A tryptophan in a loop of riboflavin synthase from Candidatus Cloacimonadota is the landmark of this binding site, which also takes in other loop residues and a nearby helix. The starting design is a 66-residue minibinder that meets the site with two helices.

Target sequence: MFTGIIEAVGPIISLNDRGGKRYLKLQRPPSFEHITEGNSIACDGICLTVISLDKSSFEVELMAETLKKSTAASWKIGSKINLERALRVGDRLDGHWVQGHVDSVLTLKQIRTIDQTPYHYFNYPKEDAELLVPQGSICLNGVSLTLAELNPTSFAVALIGHTLQNSNLSLLSVGAKVNVEYDILGKYILRKQQLKPISEEWLHEQGF

Starting binder: MEWSEEQIEKLKKMERNSYSFLQYIVKKQEENGEEEEVKESKKQYKKLMRKIFKAFGLDYDELFFN

Here is the predicted structure of the unmutated complex.
Amino acid sequence: MFTGIIEAVGPIISLNDRGGKRYLKLQRPPSFEHITEGNSIACDGICLTVISLDKSSFEVELMAETLKKSTAASWKIGSKINLERALRVGDRLDGHWVQGHVDSVLTLKQIRTIDQTPYHYFNYPKEDAELLVPQGSICLNGVSLTLAELNPTSFAVALIGHTLQNSNLSLLSVGAKVNVEYDILGKYILRKQQLKPISEEWLHEQGF
Amino acid sequence: MEWSEEQIEKLKKMERNSYSFLQYIVKKQEENGEEEEVKESKKQYKKLMRKIFKAFGLDYDELFFN
Repeated sequence: MFTGIIEAVGPIISLNDRGGKRYLKLQRPPSFEHITEGNSIACDGICLTVISLDKSSFEVELMAETLKKSTAASWKIGSKINLERALRVGDRLDGHWVQGHVDSVLTLKQIRTIDQTPYHYFNYPKEDAELLVPQGSICLNGVSLTLAELNPTSFAVALIGHTLQNSNLSLLSVGAKVNVEYDILGKYILRKQQLKPISEEWLHEQGF
Repeated sequence: MEWSEEQIEKLKKMERNSYSFLQYIVKKQEENGEEEEVKESKKQYKKLMRKIFKAFGLDYDELFFN
């Protein structure tokens, strides 16, 4: 379970394909103290498990399905990835409930600056309209955002404050693809999906 | 394992944001005359919140008694 509040943006430092899976090393942020093998880290909104680490880096494994359903197949050495550790006791609790499961990949259609604030516009599939609520939450590349505009086939988010300064969203150009996770309530209530991030793995990270 | 009052208040804020989404769903169902769907949506919301808060070692009903 995550919040969508990005803790660090770090580069991929190595990439290796083996056995239909992809293995990435990312630079370990100085603030990522006490992470261990088996911990979960959201990487651009993808919940990934640490398989190895040292003082300067951590390694994650990407399954073939993850590569197909997300932007991860396009990541390369030097890609700057939004990083958030899984929720634990003592963490800041802002944003909304984020599973770390990518539901869709959307393309940044337009950027408009309104009153010095960049607004990012995305088109979304009509079948996903029920999962979007005016002034509701959405997760883009692991970033919790409020819908500033909601139209029949598009939405907009405003990049302000922490998000503008501390996430990769401000680095995107029109045409960029982003990982999207819709609000867990819409999925659970309207689509009757299971709440998978609350698992034995998550409980372990909380000290249970 | 104990959360500070500040941390509990942030969890309550996240729940209030989620409750707003429920209210939007219920409003649409009420406008359509879907009384059974309203009851089911409210039931599923409490079930989801209980699971989330239980994972934090908290009793949702005791904190909110919604």

Every structure and outcome here is a computer prediction of binding, not a measurement. Each step mutates the binder and is compared with the parent, the best design so far.

## Step 1: Positions 21, 24 and 25

Q: What does F21E/Y24I/I25Y do in helix 1?

A: It ranks worse and is dropped. In the parent, these side chains cover a largely nonpolar target patch including Val133, Pro134, Leu185 and Ile189. The variant cannot be placed reliably. Burying a glutamate near target Asp183 may be costly, but that mutation is not tested alone.

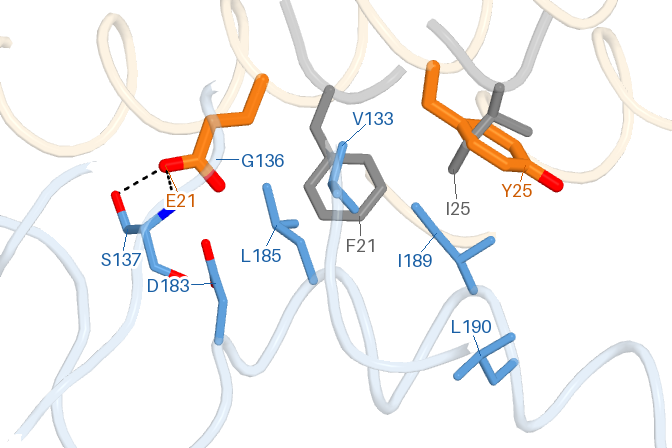
F21E/I25Y near target Val133, Asp183, Leu185 and Ile189, with old side chains gray, new ones orange and target residues blue. Each close-up shows one of several predicted models, with close polar atoms joined by dashes; some don't hold up in repeat predictions, and the text doesn't count them.

## Step 2: Position 49

Q: How does M49R fare in helix 2?

A: It is computed to be unfavorable, so the parent stays. Binder Met49 grazes target Trp97 and Leu185, while the variant's placement is uncertain. A charge probably suits these hydrophobic neighbors poorly.

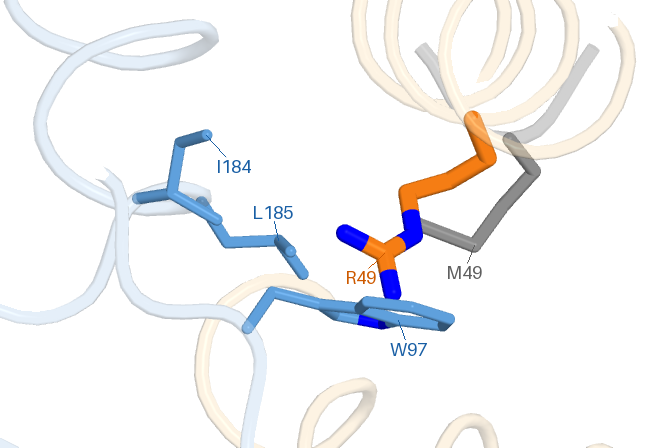
M49R overlaid on the parent's pose, near target Trp97, Ile184 and Leu185.

## Step 3: Positions 11, 28 and 37

Q: What follows from L11W/K28R/E37K, spanning both helices?

A: The variant ranks far better and becomes the parent. Binder Trp11 keeps leucine's contacts with target Leu93 and Trp97 and extends to Leu87. Binder Arg28 hydrogen-bonds to the target backbone at Glu130 and Leu132, where lysine had no lasting partner. Position 37 makes no stable contact either way. The larger ring and the backbone bonds may both contribute.

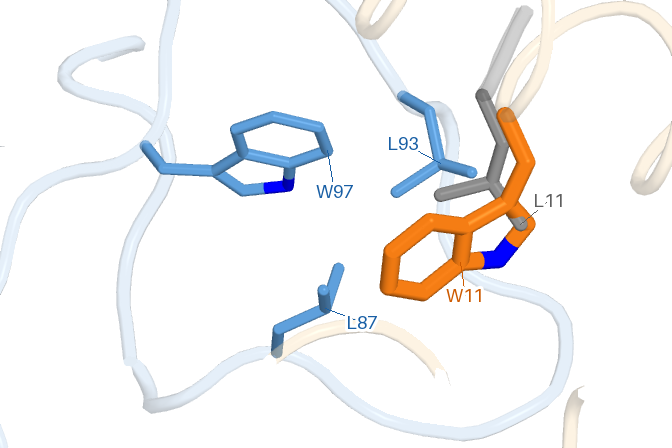
L11W beside target Leu87, Leu93 and Trp97.

## Step 4: Position 10

Q: What is the effect of K10Q in helix 1?

A: It is predicted to be beneficial and is kept. Like lysine, binder Gln10 rests against target Leu93, but it also hydrogen-bonds to that residue's backbone, which plausibly helps hold the helix to the loop.

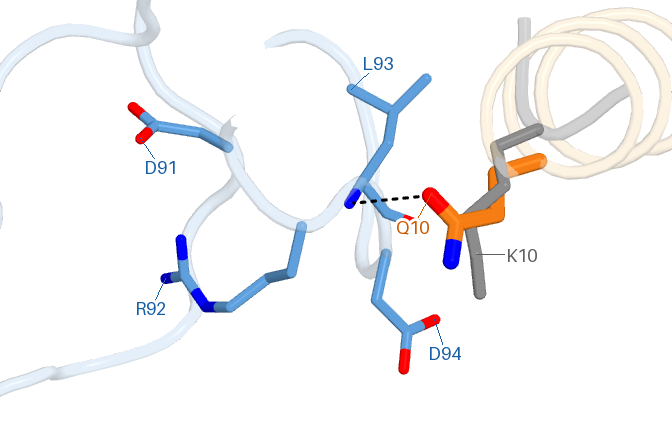
K10Q with target Asp91, Arg92, Leu93 and Asp94.

## Step 5: Position 44

Q: How does Q44L in helix 2 compare?

A: It ranks about the same and is not adopted. Binder Gln44 contacts target Tyr188, and leucine adds Ile189 and Lys192. Binder Tyr45 meanwhile loses target Ile189, perhaps offsetting the gain.

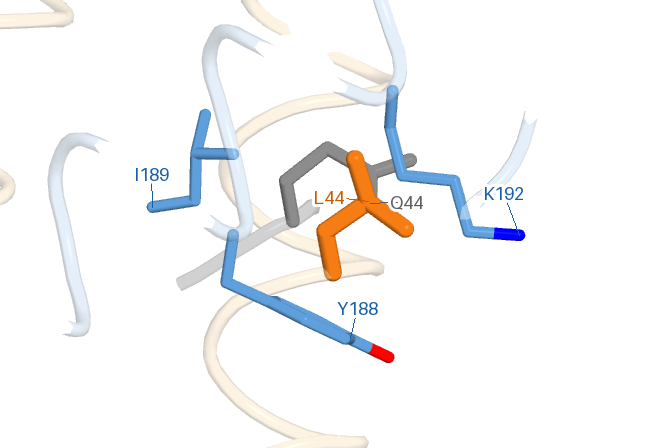
Q44L near target Tyr188, Ile189 and Lys192.

## Step 6: Position 2

Q: What does E2W do in the N-terminal loop?

A: It is predicted to be neutral, leaving the parent unchanged. Both side chains only brush target Val89, so the ring appears to find little to grip.

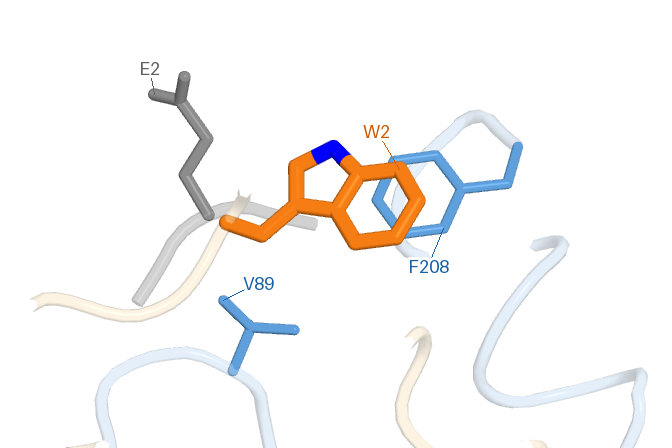
E2W with target Val89 and Phe208.

## Step 7: Position 56

Q: What happens with F56L in helix 2?

A: It ranks far worse and is discarded. Binder Phe56 nestles against target Met1, Leu87, Trp202 and Phe208, whereas leucine merely skims target Trp97. Binder Leu48 also loses target Ile184 and Leu185. Hydrophobicity alone seems insufficient without the ring's size and shape.

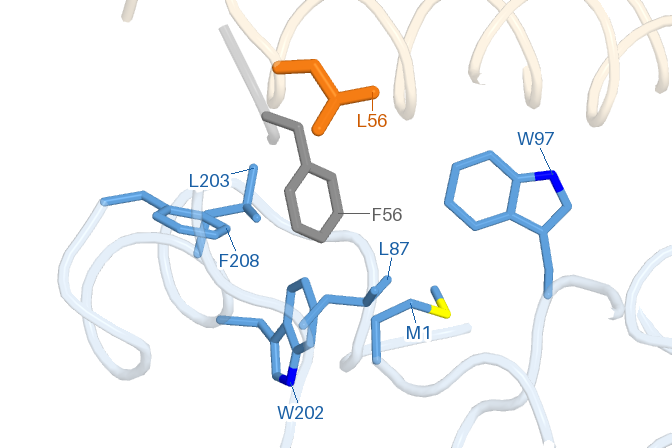
F56L among target Met1, Leu87, Trp97, Trp202 and Phe208.

## Step 8: Positions 15, 44 and 47

Q: How does E15A/Q44L/K47E, across both helices, fare?

A: It is computed to be favorable and is carried forward. Binder Glu47 packs against and hydrogen-bonds to target Tyr188, which lysine hardly reached. Binder Leu44 again adds target Ile189 and Lys192, and position 15 gains a faint touch on target Trp97. Since Q44L alone is neutral, the gain probably needs at least one of its companions.

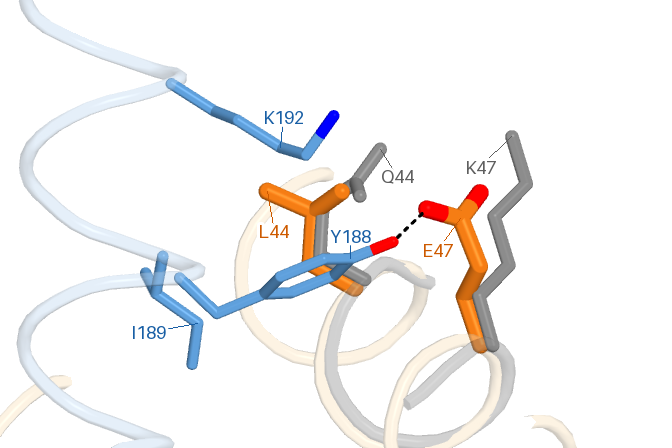
Q44L/K47E beside target Tyr188, Ile189 and Lys192.

## Step 9: Positions 3, 28 and 29

Q: What comes of W3L/R28D/Q29E, in the N-terminal loop and helix 1?

A: It is predicted to be strongly deleterious, and the parent stands. Binder Trp3 lies along target Arg88, Val89 and Gly90, while leucine only grazes Val89. Binder Asp28 loses arginine's backbone bonds, though position 29 keeps its hydrogen bond to target Gln193. Lost contacts and new acids near target Glu130 could all contribute.

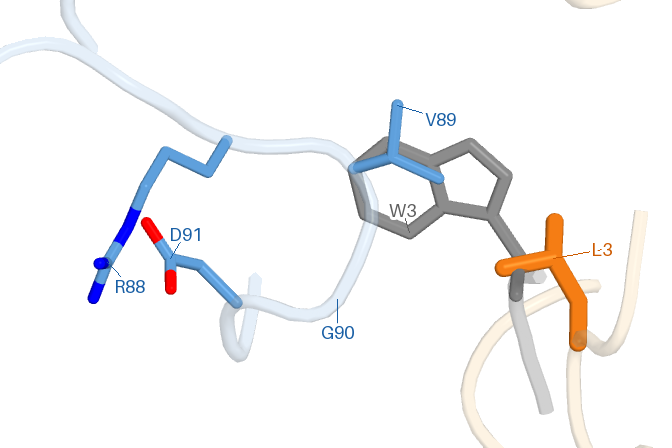
W3L with target Arg88, Val89 and Gly90.

## Step 10: Positions 14 and 18

Q: How does M14Q/S18K in helix 1 rank?

A: It ranks better and becomes the parent. Binder Gln14 retains target Leu93 and Trp97, trading methionine's His96 contact for a hydrogen bond to the Gly95 backbone. Where serine scarcely met the target, binder Lys18 lies against Trp97 and Leu185 and forms a salt bridge with Asp183. A long stem with a polar tip appears to suit this mixed surface.

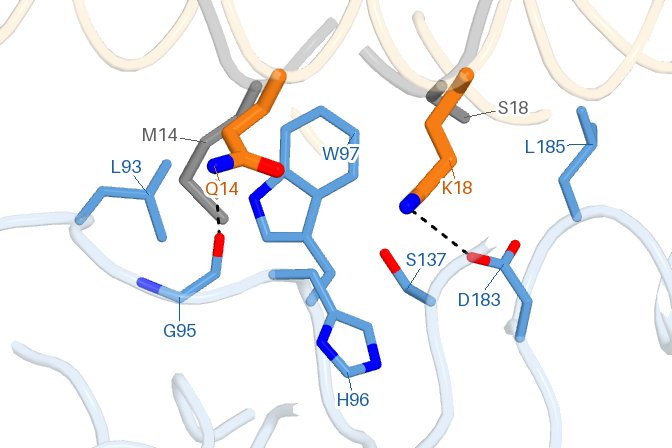
M14Q/S18K near target Gly95, Trp97, Asp183 and Leu185.

## Step 11: Positions 2, 28 and 29

Q: What does E2D/R28Q/Q29R do in the N-terminal loop and helix 1?

A: It is computed to be unfavorable and is set aside. Binder position 2 stays peripheral. Binder Arg29 keeps the bond to target Gln193 and adds a salt bridge to Glu130, but binder Gln28 loses the backbone bonds to target Glu130 and Leu132. The new charge pair apparently does not compensate.

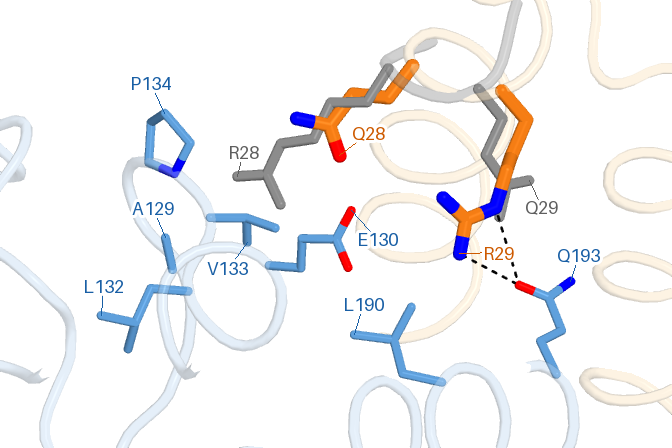
R28Q/Q29R with target Glu130, Leu132 and Gln193.

## Step 12: Positions 1 and 25

Q: What is the result of M1S/I25K, at the N-terminus and in helix 1?

A: The variant ranks far worse and is rejected. In the parent, binder Met1 contacts target Val89, and binder Ile25 contacts target Ile189. No dependable pose emerges for the variant. A charge on the hydrophobic patch is a likely cause, though the mutations are not separated.

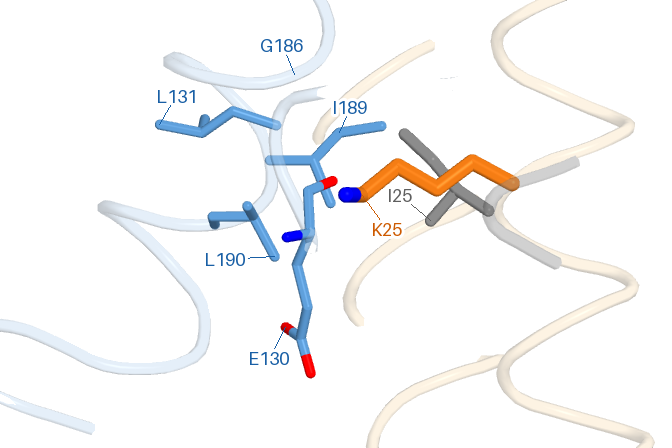
I25K overlaid on the parent's pose, near target Gly186, Ile189 and Leu190.

## Step 13: Position 56

Q: How does F56T fare in helix 2?

A: It is predicted to be deleterious, so phenylalanine stays. The ring's contacts with target Met1 and Leu87 vanish, and threonine, probably too short, finds no replacement.

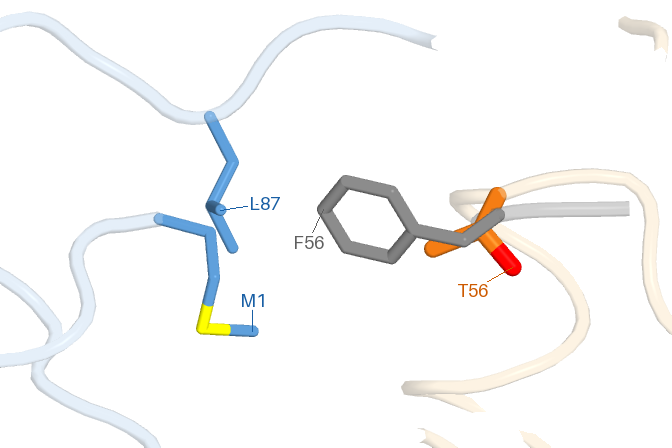
F56T beside target Met1 and Leu87.

## Step 14: Positions 1, 7 and 32

Q: What follows from M1G/Q7A/N32R, at the N-terminus and in helix 1?

A: It ranks better and is kept. Binder Gly1 gives up target Val89, and binder Ala7 exchanges glutamine's backbone bond at target Gly90 for packing against Arg92. Previously unengaged, position 32 now forms a salt bridge with target Glu130. Binder Trp11 also gains target Leu87 and a bond to the Asp91 backbone. Together, the gains seem to outweigh the losses.

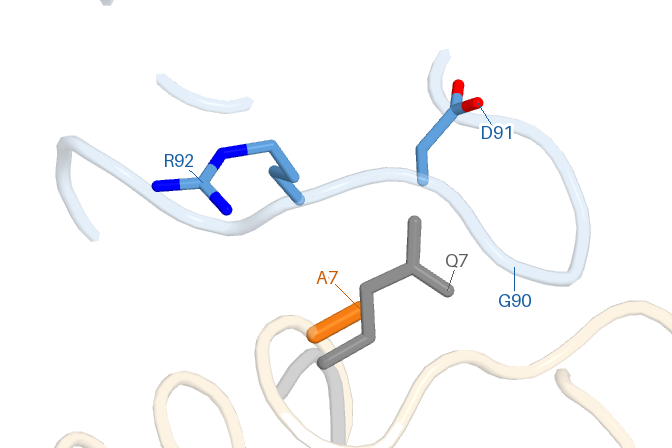
Q7A with target Gly90, Asp91 and Arg92.

## Step 15: Position 2

Q: What does E2V do in the N-terminal loop?

A: It is computed to be neutral and is not retained. Glutamate brushes target Val89 and Gly90, and valine only Gly90, consistent with a position at the fringe.

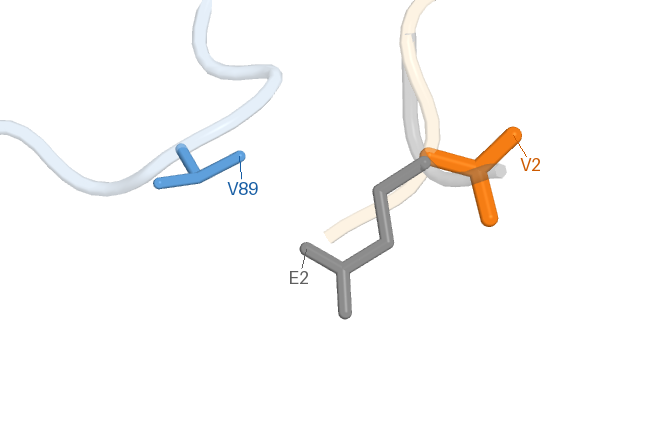
E2V near target Val89.

## What the target wants

The best design comes from step 14 and ranks far better than the start, with a confidently predicted interface. It carries M1G/Q7A/K10Q/L11W/M14Q/E15A/S18K/K28R/N32R/E37K/Q44L/K47E.

Final binder: GEWSEEAIEQWKKQARNKYSFLQYIVKRQEERGEEEKVKESKKLYKELMRKIFKAFGLDYDELFFN

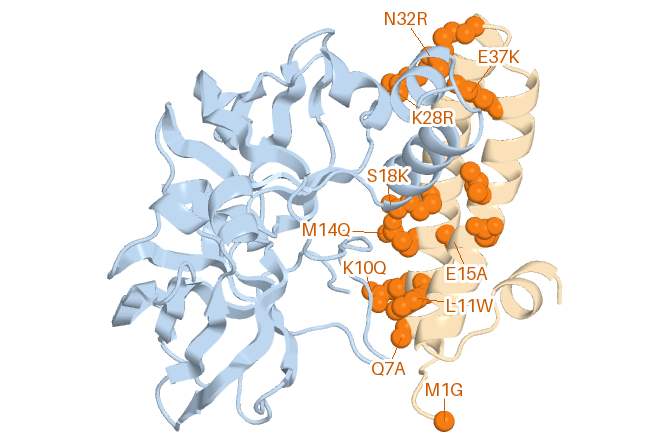
The final complex, with the target pale blue, the binder pale orange and side chains that differ from the start as orange spheres.

The predictions favor a hydrophobic core. Binder aromatics at 3, 11 and 56 cover the target loop from Leu87 to Trp97, while binder Phe21, Ile25, Leu44 and Leu48 meet the target helix around Leu185, Tyr188 and Ile189.

Around that core, they favor polar side chains with specific target partners: glutamines at 10 and 14 for the loop backbone, lysine at 18 for Asp183, arginine at 28 for the Glu130 and Leu132 backbone, arginine at 32 for the Glu130 charge, and glutamate at 47 for Tyr188. Of these, only K10Q is tested alone.

They disfavor shrinking binder Phe56 or placing arginine at 49. On the less direct evidence of combined mutations, they also disfavor charges at 21 or 25 and the loss of binder Trp3 or Arg28. Position 2 appears to matter little.